# Tuning a minibinder for a TraR/DksA family regulator

The target is a TraR/DksA family transcriptional regulator from Rhizobacter sp.

Target sequence: MSPLTAQQTRSLELLLIEREKQLDAEIASARDATRQRNDARLGDVTDRKEGADQDVTEEVAEAETGRDITELNAVQAARLRLGAGLYGRCLDCAEPIAYARLQAQPAASRCARCQTGHEEKLGQQR

Starting binder: DEYLRLPDGAAARLSNDILTVVGEADSEEEAERAVRELSRALAREIRRYGIRMVAMIFDLRDGRLVVYPFRVVDGRLVLVEVIRQRLQ

Co-folded model of the target and the binder:
Amino acid sequence: MSPLTAQQTRSLELLLIEREKQLDAEIASARDATRQRNDARLGDVTDRKEGADQDVTEEVAEAETGRDITELNAVQAARLRLGAGLYGRCLDCAEPIAYARLQAQPAASRCARCQTGHEEKLGQQR
Amino acid sequence: DEYLRLPDGAAARLSNDILTVVGEADSEEEAERAVRELSRALAREIRRYGIRMVAMIFDLRDGRLVVYPFRVVDGRLVLVEVIRQRLQ
């Protein structure tokens, strides 16, 4: 049995769908920008001095895209949990995740307690 | 929401570009075999219906639920993260 009302579940599903659309668009835009830089390099055989500046720009763009892809994966995983009837329960302890927590982080897969334990197990700071 | 009959006889539900397949397996190893077979069987349907995500869900004999969530990238299934949950 889902720990959320049908209305709560629908509201959270809409947030996930909207966030997914935003991330899809941002990732697609980043990929187009990379293609444009690559096409410009292939078409301009004379300019190799700018490689270092482009490497820094590419490193920042790759880091930003990497974070977007990580979030997209989490959002899609949450949508998959909705389809499987598992959304709203902590994957570690099976207890309900607080609705307020899901409103703030619709892709959350763990309750706050288990999320803290998971992060301590990984040996990292919040 | 739409219910689909898959080529191998499995039943599936399509909703909001997510395909959900539910089955039973004696063990996680059997579920993994079924996942590979379903992945091959679904390739055409994924492209035909524009499916963006697939969840393959198995009730295991030991009382666990195992979910294999996939994203569709370039017509291929890419596993996101296996979910294992005890139902009791």
């Amino acid at each position: 049995m889902s720990p959320l009302t049908a209305q709560q579940t629908r509201s959270l599903e809409l947030l996930l769908i909207e966030r997914e659309k935003q991330l899809d668009a941002e990732i697609a835009s980043a990929r187009d920008a990379t293609r444009q830089r690559n096409d410009a390099r292939l078409g301009d055989v004379t300019d190799r001095k700018e490689g270092a500046d482009q490497d820094v720009t590419e490193e920042v763009a790759e880091a930003e895209t990497g974070r977007d892809i990580t979030e997209l994966n989490a959002v899609q995983a949450a949508r998959l949990r909705l389809g499987a009837g598992l959304y709203g329960r902590c994957l570690d302890c099976a207890e309900p995740i607080a609705y307020a927590r899901l409103q703030a982080q619709p892709a959350a897969s763990r309750c706050a307690r288990c999320q803290t334990g998971h992060e301590e197990k990984l040996g990292q700071q919040r | 929401d739409e219910y689909l009959r898959l080529p191998d006889g499995a039943a599936a539900r399509l909703s909001n570009d997510i395909l959900t397949v539910v089955g039973e397996a004696d063990s996680e190893e059997e579920a993994e075999r079924a996942v590979r077979e379903l992945s091959r069987a679904l390739a055409r349907e994924i492209r035909r219906y524009g499916i963006r995500m697939v969840a393959m869900i198995f009730d295991l004999r030991d009382g666990r639920l195992v979910v294999y969530p996939f994203r569709v990238v370039d017509g291929r299934l890419v596993l996101v993260e296996v979910i294992r949950q005890r139902l009791q």

All structures and changes in binding described here come from computation, not from measurement.

## The binder's strands

The first trial changes V to F at position 54, in the binder's fourth strand. The starting design has no reliably modelled position on the target, so V54 has no known partners. The mutant is predicted to bind more weakly, and the starting design remains the current lead. With phenylalanine the placement is still uncertain, leaving no contacts to explain the loss.

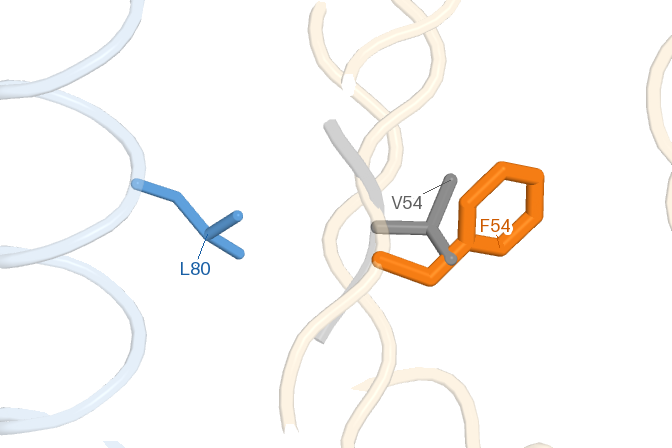
V to F at position 54 is shown near target L80, with the old side chain in gray, the new one in orange and target residues in blue. Dashes in these pictures mark polar contacts in a single prediction; the discussion ignores those that don't recur across predictions.

Next comes R to M at position 71, in the fifth strand, where the arginine likewise has no dependable contacts. This variant is a poorer predicted binder and is dropped. Methionine keeps a long side chain but gives up the positive charge. Without a settled complex, there is no telling whether that is the cause.

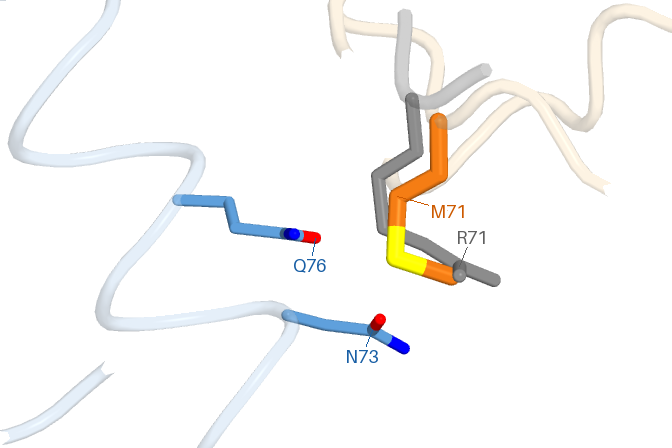
R to M at position 71 is shown with target N73 and Q76.

In the seventh strand, the mutation is Q to R at position 85, another residue whose partners cannot be assigned. The design is predicted to bind more weakly, so glutamine stays. Adding a charge here does not help the binder find a definite position, and the structure offers no reason for the decline.

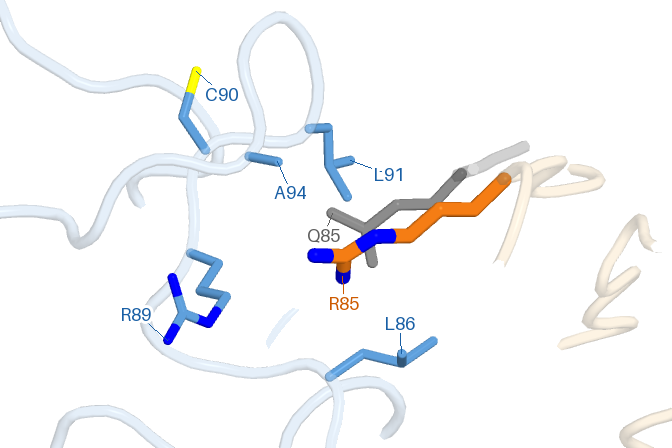
Q to R at position 85 is shown with target L86, R89, C90, L91 and A94.

The following trial moves to the third strand, with I to M at position 18. What I18 touches is also unknown. The result is a better predicted binder, which becomes the current lead. The complex now has a well-defined arrangement, with M18 resting against R79 and L80 on a target helix. Methionine is longer and more flexible than isoleucine, and it probably reaches a surface formed by the leucine and the nonpolar stem of the arginine. Two hydrophobic residues of similar volume can behave quite differently when their shapes differ.

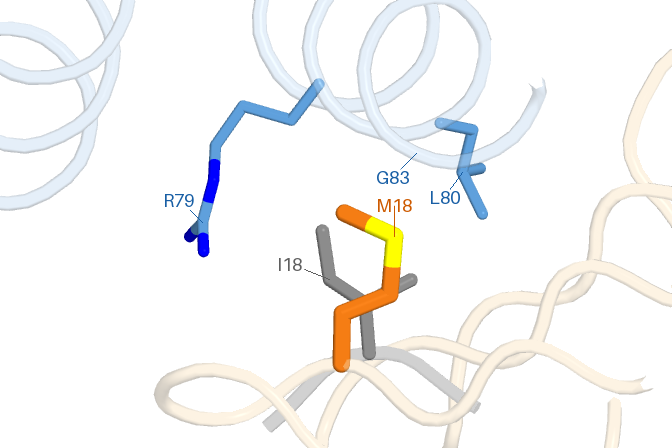
I to M at position 18 is shown with target R79, L80 and G83.

Along the same strand is T to I at position 20. In the current lead, T20 only grazes target G83. With isoleucine the binder is predicted to bind more tightly, and this mutation joins M18. I20 sits firmly against G83. Glycine has no side chain, so it leaves a shallow patch on the helix that a partner can cover. Isoleucine keeps the branching of threonine, which suits a strand, while its larger, wholly nonpolar side chain likely covers that patch better.

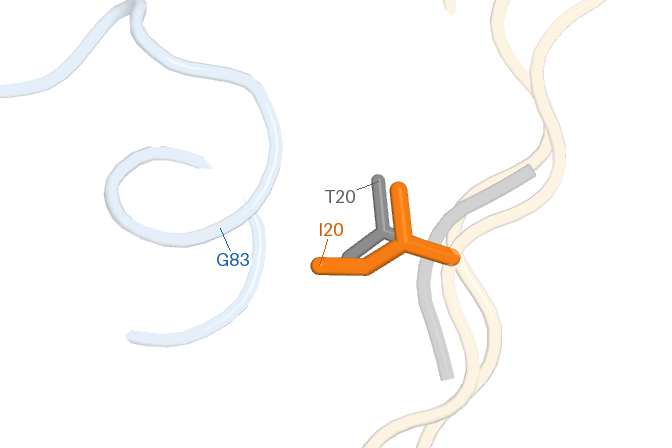
T to I at position 20 is shown with target G83.

## Along the target helix from N73 to G83

Position 71 is revisited with R to K. In the current lead, R71 donates a hydrogen bond to target N73 and lies against both N73 and Q76. Predicted binding is about the same, and arginine is retained. K71 keeps the hydrogen bond and the contact with Q76, though it no longer lies closely along N73. Either long, positively charged side chain seems able to serve this polar part of the helix.

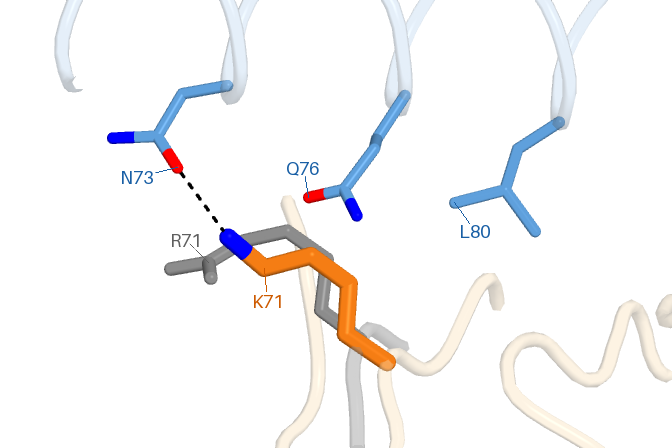
R to K at position 71 is shown with target N73, Q76 and L80.

Next is V to L at position 80, in a binder loop. The valine brushes target A77 and L80. The variant is predicted to bind about as well as the current lead and is not carried forward. The new leucine makes fuller contact with A77. Elsewhere, binder L65 meets target L86, and binder R71 gains a hydrogen bond to Q76. These additions bring no clear benefit, a reminder that more contacts need not mean a better design.

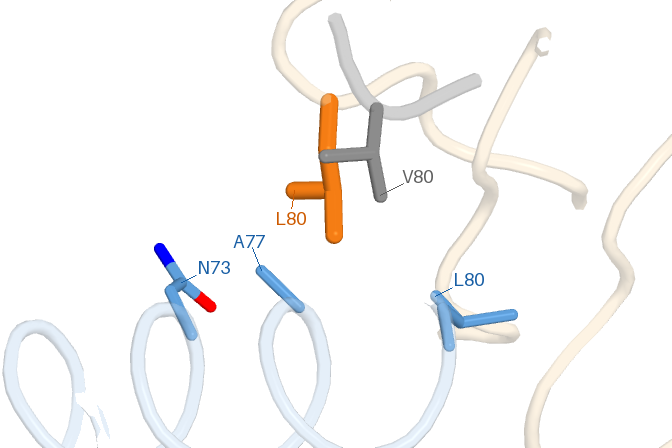
V to L at binder position 80 is shown with target N73, A77 and L80.

Another trial makes the mutation R to Y at position 71, again replacing the arginine that hydrogen-bonds to target N73 and leans on Q76. This is a much poorer predicted binder, and it is set aside. The binder as a whole loses its well-defined position. Tyrosine can donate a hydrogen bond, but its rigid, uncharged ring may fit badly where a flexible chain lay. Together with the methionine and lysine results, this suggests that the site prefers both flexibility and a positive tip, although methionine was tried before the complex had settled.

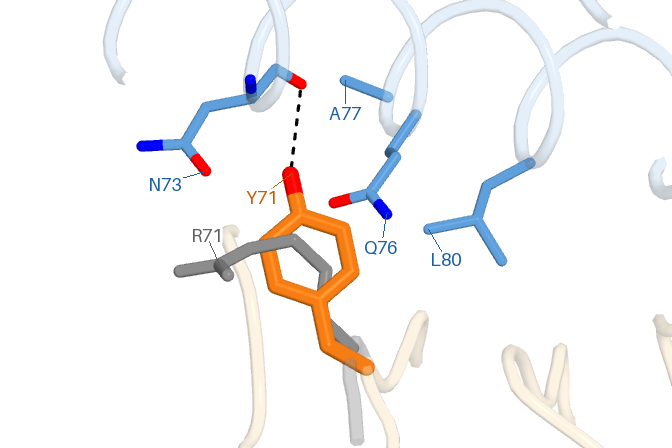
R to Y at position 71 is shown with target N73, Q76, A77 and L80.

Back in the third strand, the mutation is I to M at position 20, where I20 covers target G83. The design is predicted to bind far more weakly, so isoleucine stays. M20 still lies against G83, and the contacts alone do not account for the drop. One possibility is that this close approach to the helix needs a compact, branched hydrophobe: threonine is too small or polar, and methionine too long and mobile. The same substitution helped at position 18, so its value depends on the surroundings.

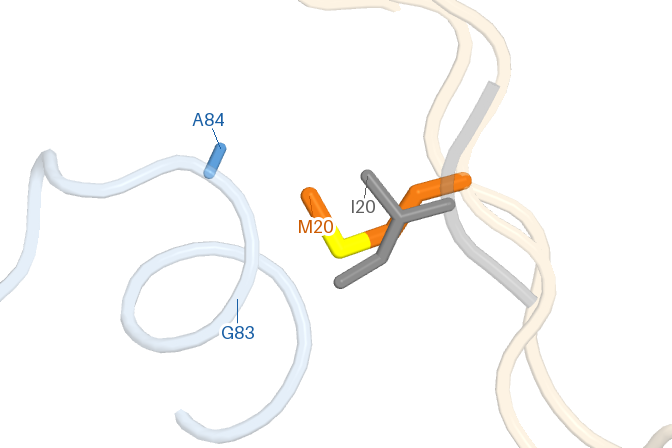
I to M at position 20 is shown with target G83 and A84.

## The target loop from L86 to A94

The next trial changes Q to M at position 85. In the current lead, this seventh-strand glutamine makes only slight contact with target L86. Methionine gives a better predicted binder and is carried forward with M18 and I20. It nestles against R89, L91 and A94 in the target loop. Other binder residues gain contacts too, with L65 and L87 meeting target L86 and I83 meeting L91. A flexible nonpolar side chain probably suits this largely hydrophobic patch and helps seat its neighbours. That would also fit the earlier result with charged arginine, though that trial had no reliable structure.

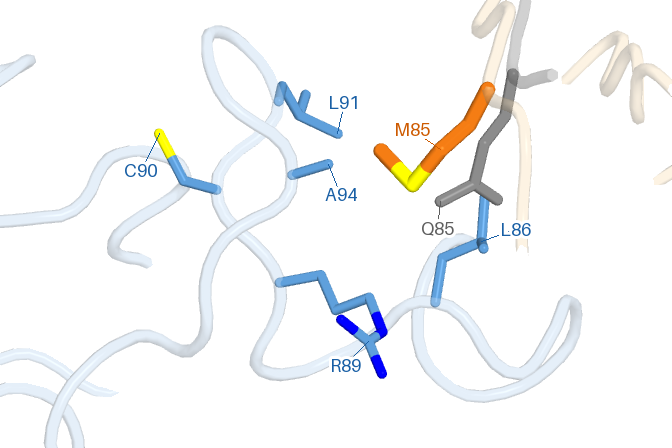
Q to M at position 85 is shown with target L86, R89, C90, L91 and A94.

## The binder's loops and tail

In the loop before the third strand comes N to H at position 16. N16 lightly touches target I17 and R79. Predicted binding is essentially unchanged, and the current lead keeps asparagine. H16 merely skims R79 and no longer reaches I17. Neither polar side chain engages the target closely, which suggests that this position contributes little to the interface.

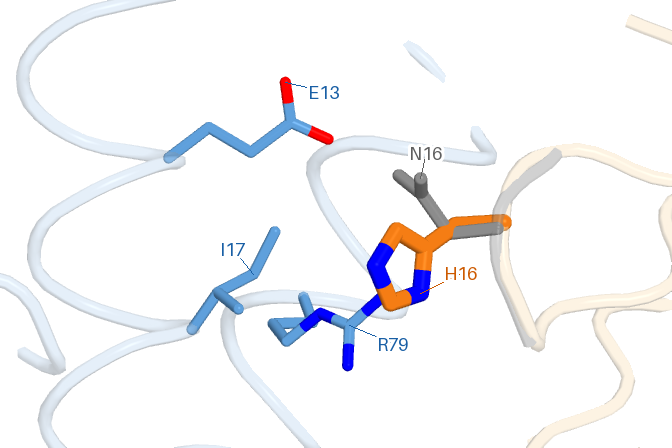
N to H at position 16 is shown with target E13, I17 and R79.

In the loop before the fourth strand, the mutation is R to L at position 52. R52 forms salt bridges with target E20 and D24, acidic residues one helical turn apart. The mutant is predicted to bind much more weakly and is discarded. L52 makes no lasting contact with the target. Arginine's long reach and broad charged tip let it pair with both carboxylates, whereas leucine can pair with neither. Losing those interactions is the likely cause of the decline.

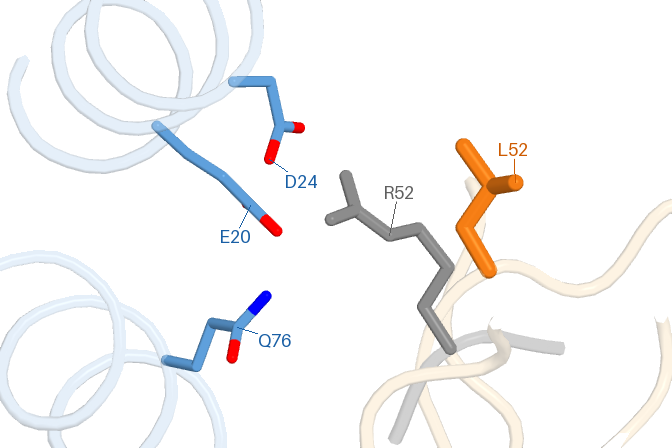
R to L at position 52 is shown with target E20, D24 and Q76.

Near the binder's C terminus is L to V at position 87. The leucine rests against target L86 and R89. Valine makes a poorer predicted binder, so leucine is kept. V87 has no consistent partner on the target. It is still hydrophobic, but with one carbon fewer it is probably too short to reach the loop.

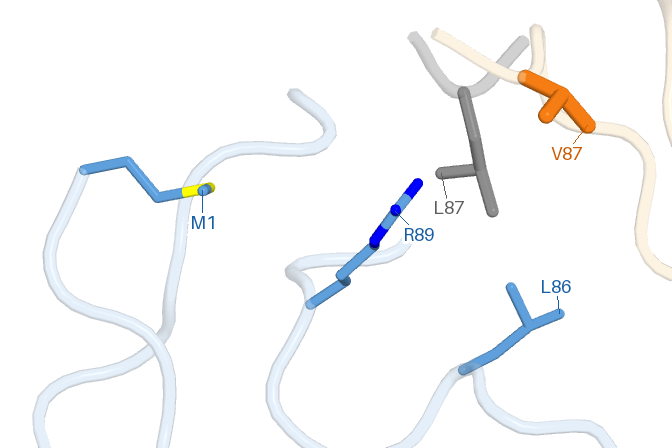
L to V at position 87 is shown with target M1, L86 and R89.

The adjacent residue is changed next, Q to F at position 88. This terminal glutamine has only a glancing contact with target M1. The variant is predicted to bind more weakly and is not adopted. F88 finds no stable partner, while binder I83 loses contact with target L86 and L91, and binder L87 loses contact with L86. The bulky ring may shift the end of the chain and loosen the packing nearby. A residue that hardly meets the target can still affect those that do.

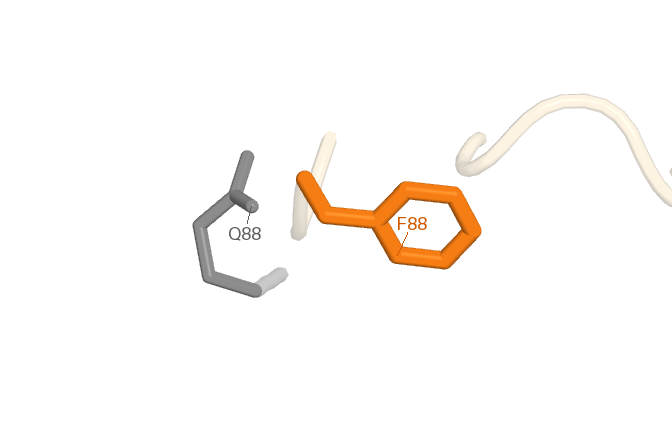
Q to F at position 88 is shown, with no target residue close enough to be drawn.

Returning to the loop before the third strand, a trial changes D to Q at position 17. Binder D17 forms a salt bridge with target R79 but also sits near the negative charge of target E20. The mutant is neither a better nor a poorer predicted binder, and aspartate stays. Q17 has no persistent target contact, while binder N16 now lies against target I17 and forms a backbone hydrogen bond with R79. Relief of the repulsion, together with the new N16 contacts, may offset the lost salt bridge.

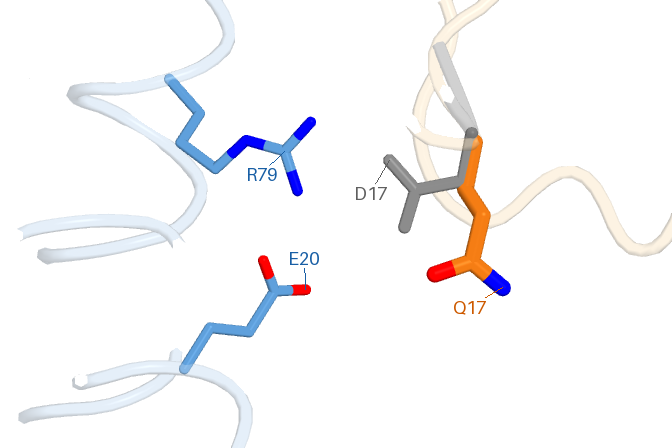
D to Q at position 17 is shown with target E20 and R79.

## The strand facing Q76, R79 and L80

In the fourth strand, the mutation is M to L at position 53. M53 lies against target Q76, R79 and L80. The new design is predicted to bind more tightly and becomes the current lead. L53 touches the same residues, and binder R71 loses its hydrogen bond to N73, so the contacts do not explain the gain. Leucine may fill the space more snugly, with less flexibility to give up on binding. The result also suggests that the hydrogen bond to N73 is dispensable.

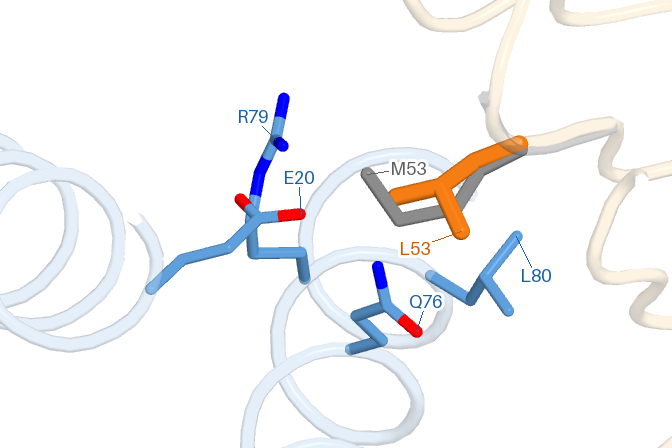
M to L at position 53 is shown with target E20, Q76, R79 and L80.

## The resulting design

The best design overall combines I to M at position 18, T to I at position 20, M to L at position 53 and Q to M at position 85. It is a far better predicted binder than the starting design, and its interface is modelled with confidence.

Final binder: DEYLRLPDGAAARLSNDMLIVVGEADSEEEAERAVRELSRALAREIRRYGIRLVAMIFDLRDGRLVVYPFRVVDGRLVLVEVIRMRLQ

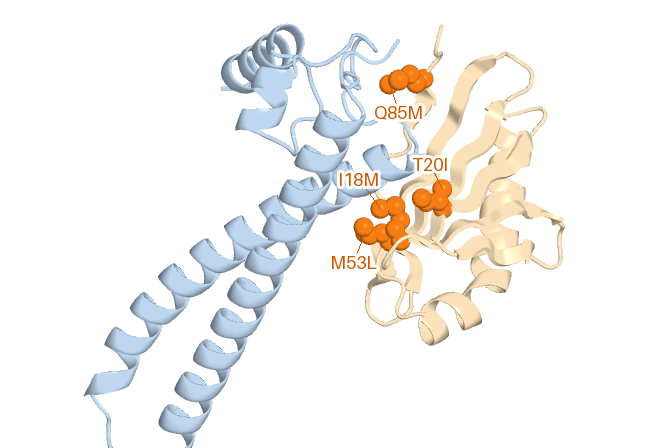
The whole final complex is shown with the target in pale blue, the binder in pale orange and the side chains that differ from the start as orange spheres.

## What this target wants from a binder

The predictions favor nonpolar side chains of well-matched shape along the target helix. On the binder, that means flexible methionine at position 18 against R79 and L80, compact isoleucine at 20 over G83, and leucine at 53 against Q76, R79 and L80. Binder P69 also covers target L80, and I57 and V67 cover A84, though these positions were not varied.

At the target loop, the predictions favor methionine at binder position 85 against R89, L91 and A94, and the reach of leucine at 87 against L86 and R89. Binder L65 and I83 extend this hydrophobic contact.

Positive charge is favored at binder position 52, where arginine pairs with target E20 and D24, and at 71, where arginine or lysine lies along Q76. Binder positions 16, 17 and 80 tolerate the substitutions tried, with no predicted gain.

The predictions argue against removing the charge at 52, placing methionine at 20, shortening the side chain at 87, and introducing the aromatic rings tried at 71 and 88. Phenylalanine at 54, methionine at 71 and arginine at 85 are also disfavored, on the weaker evidence of designs with no settled position on the target.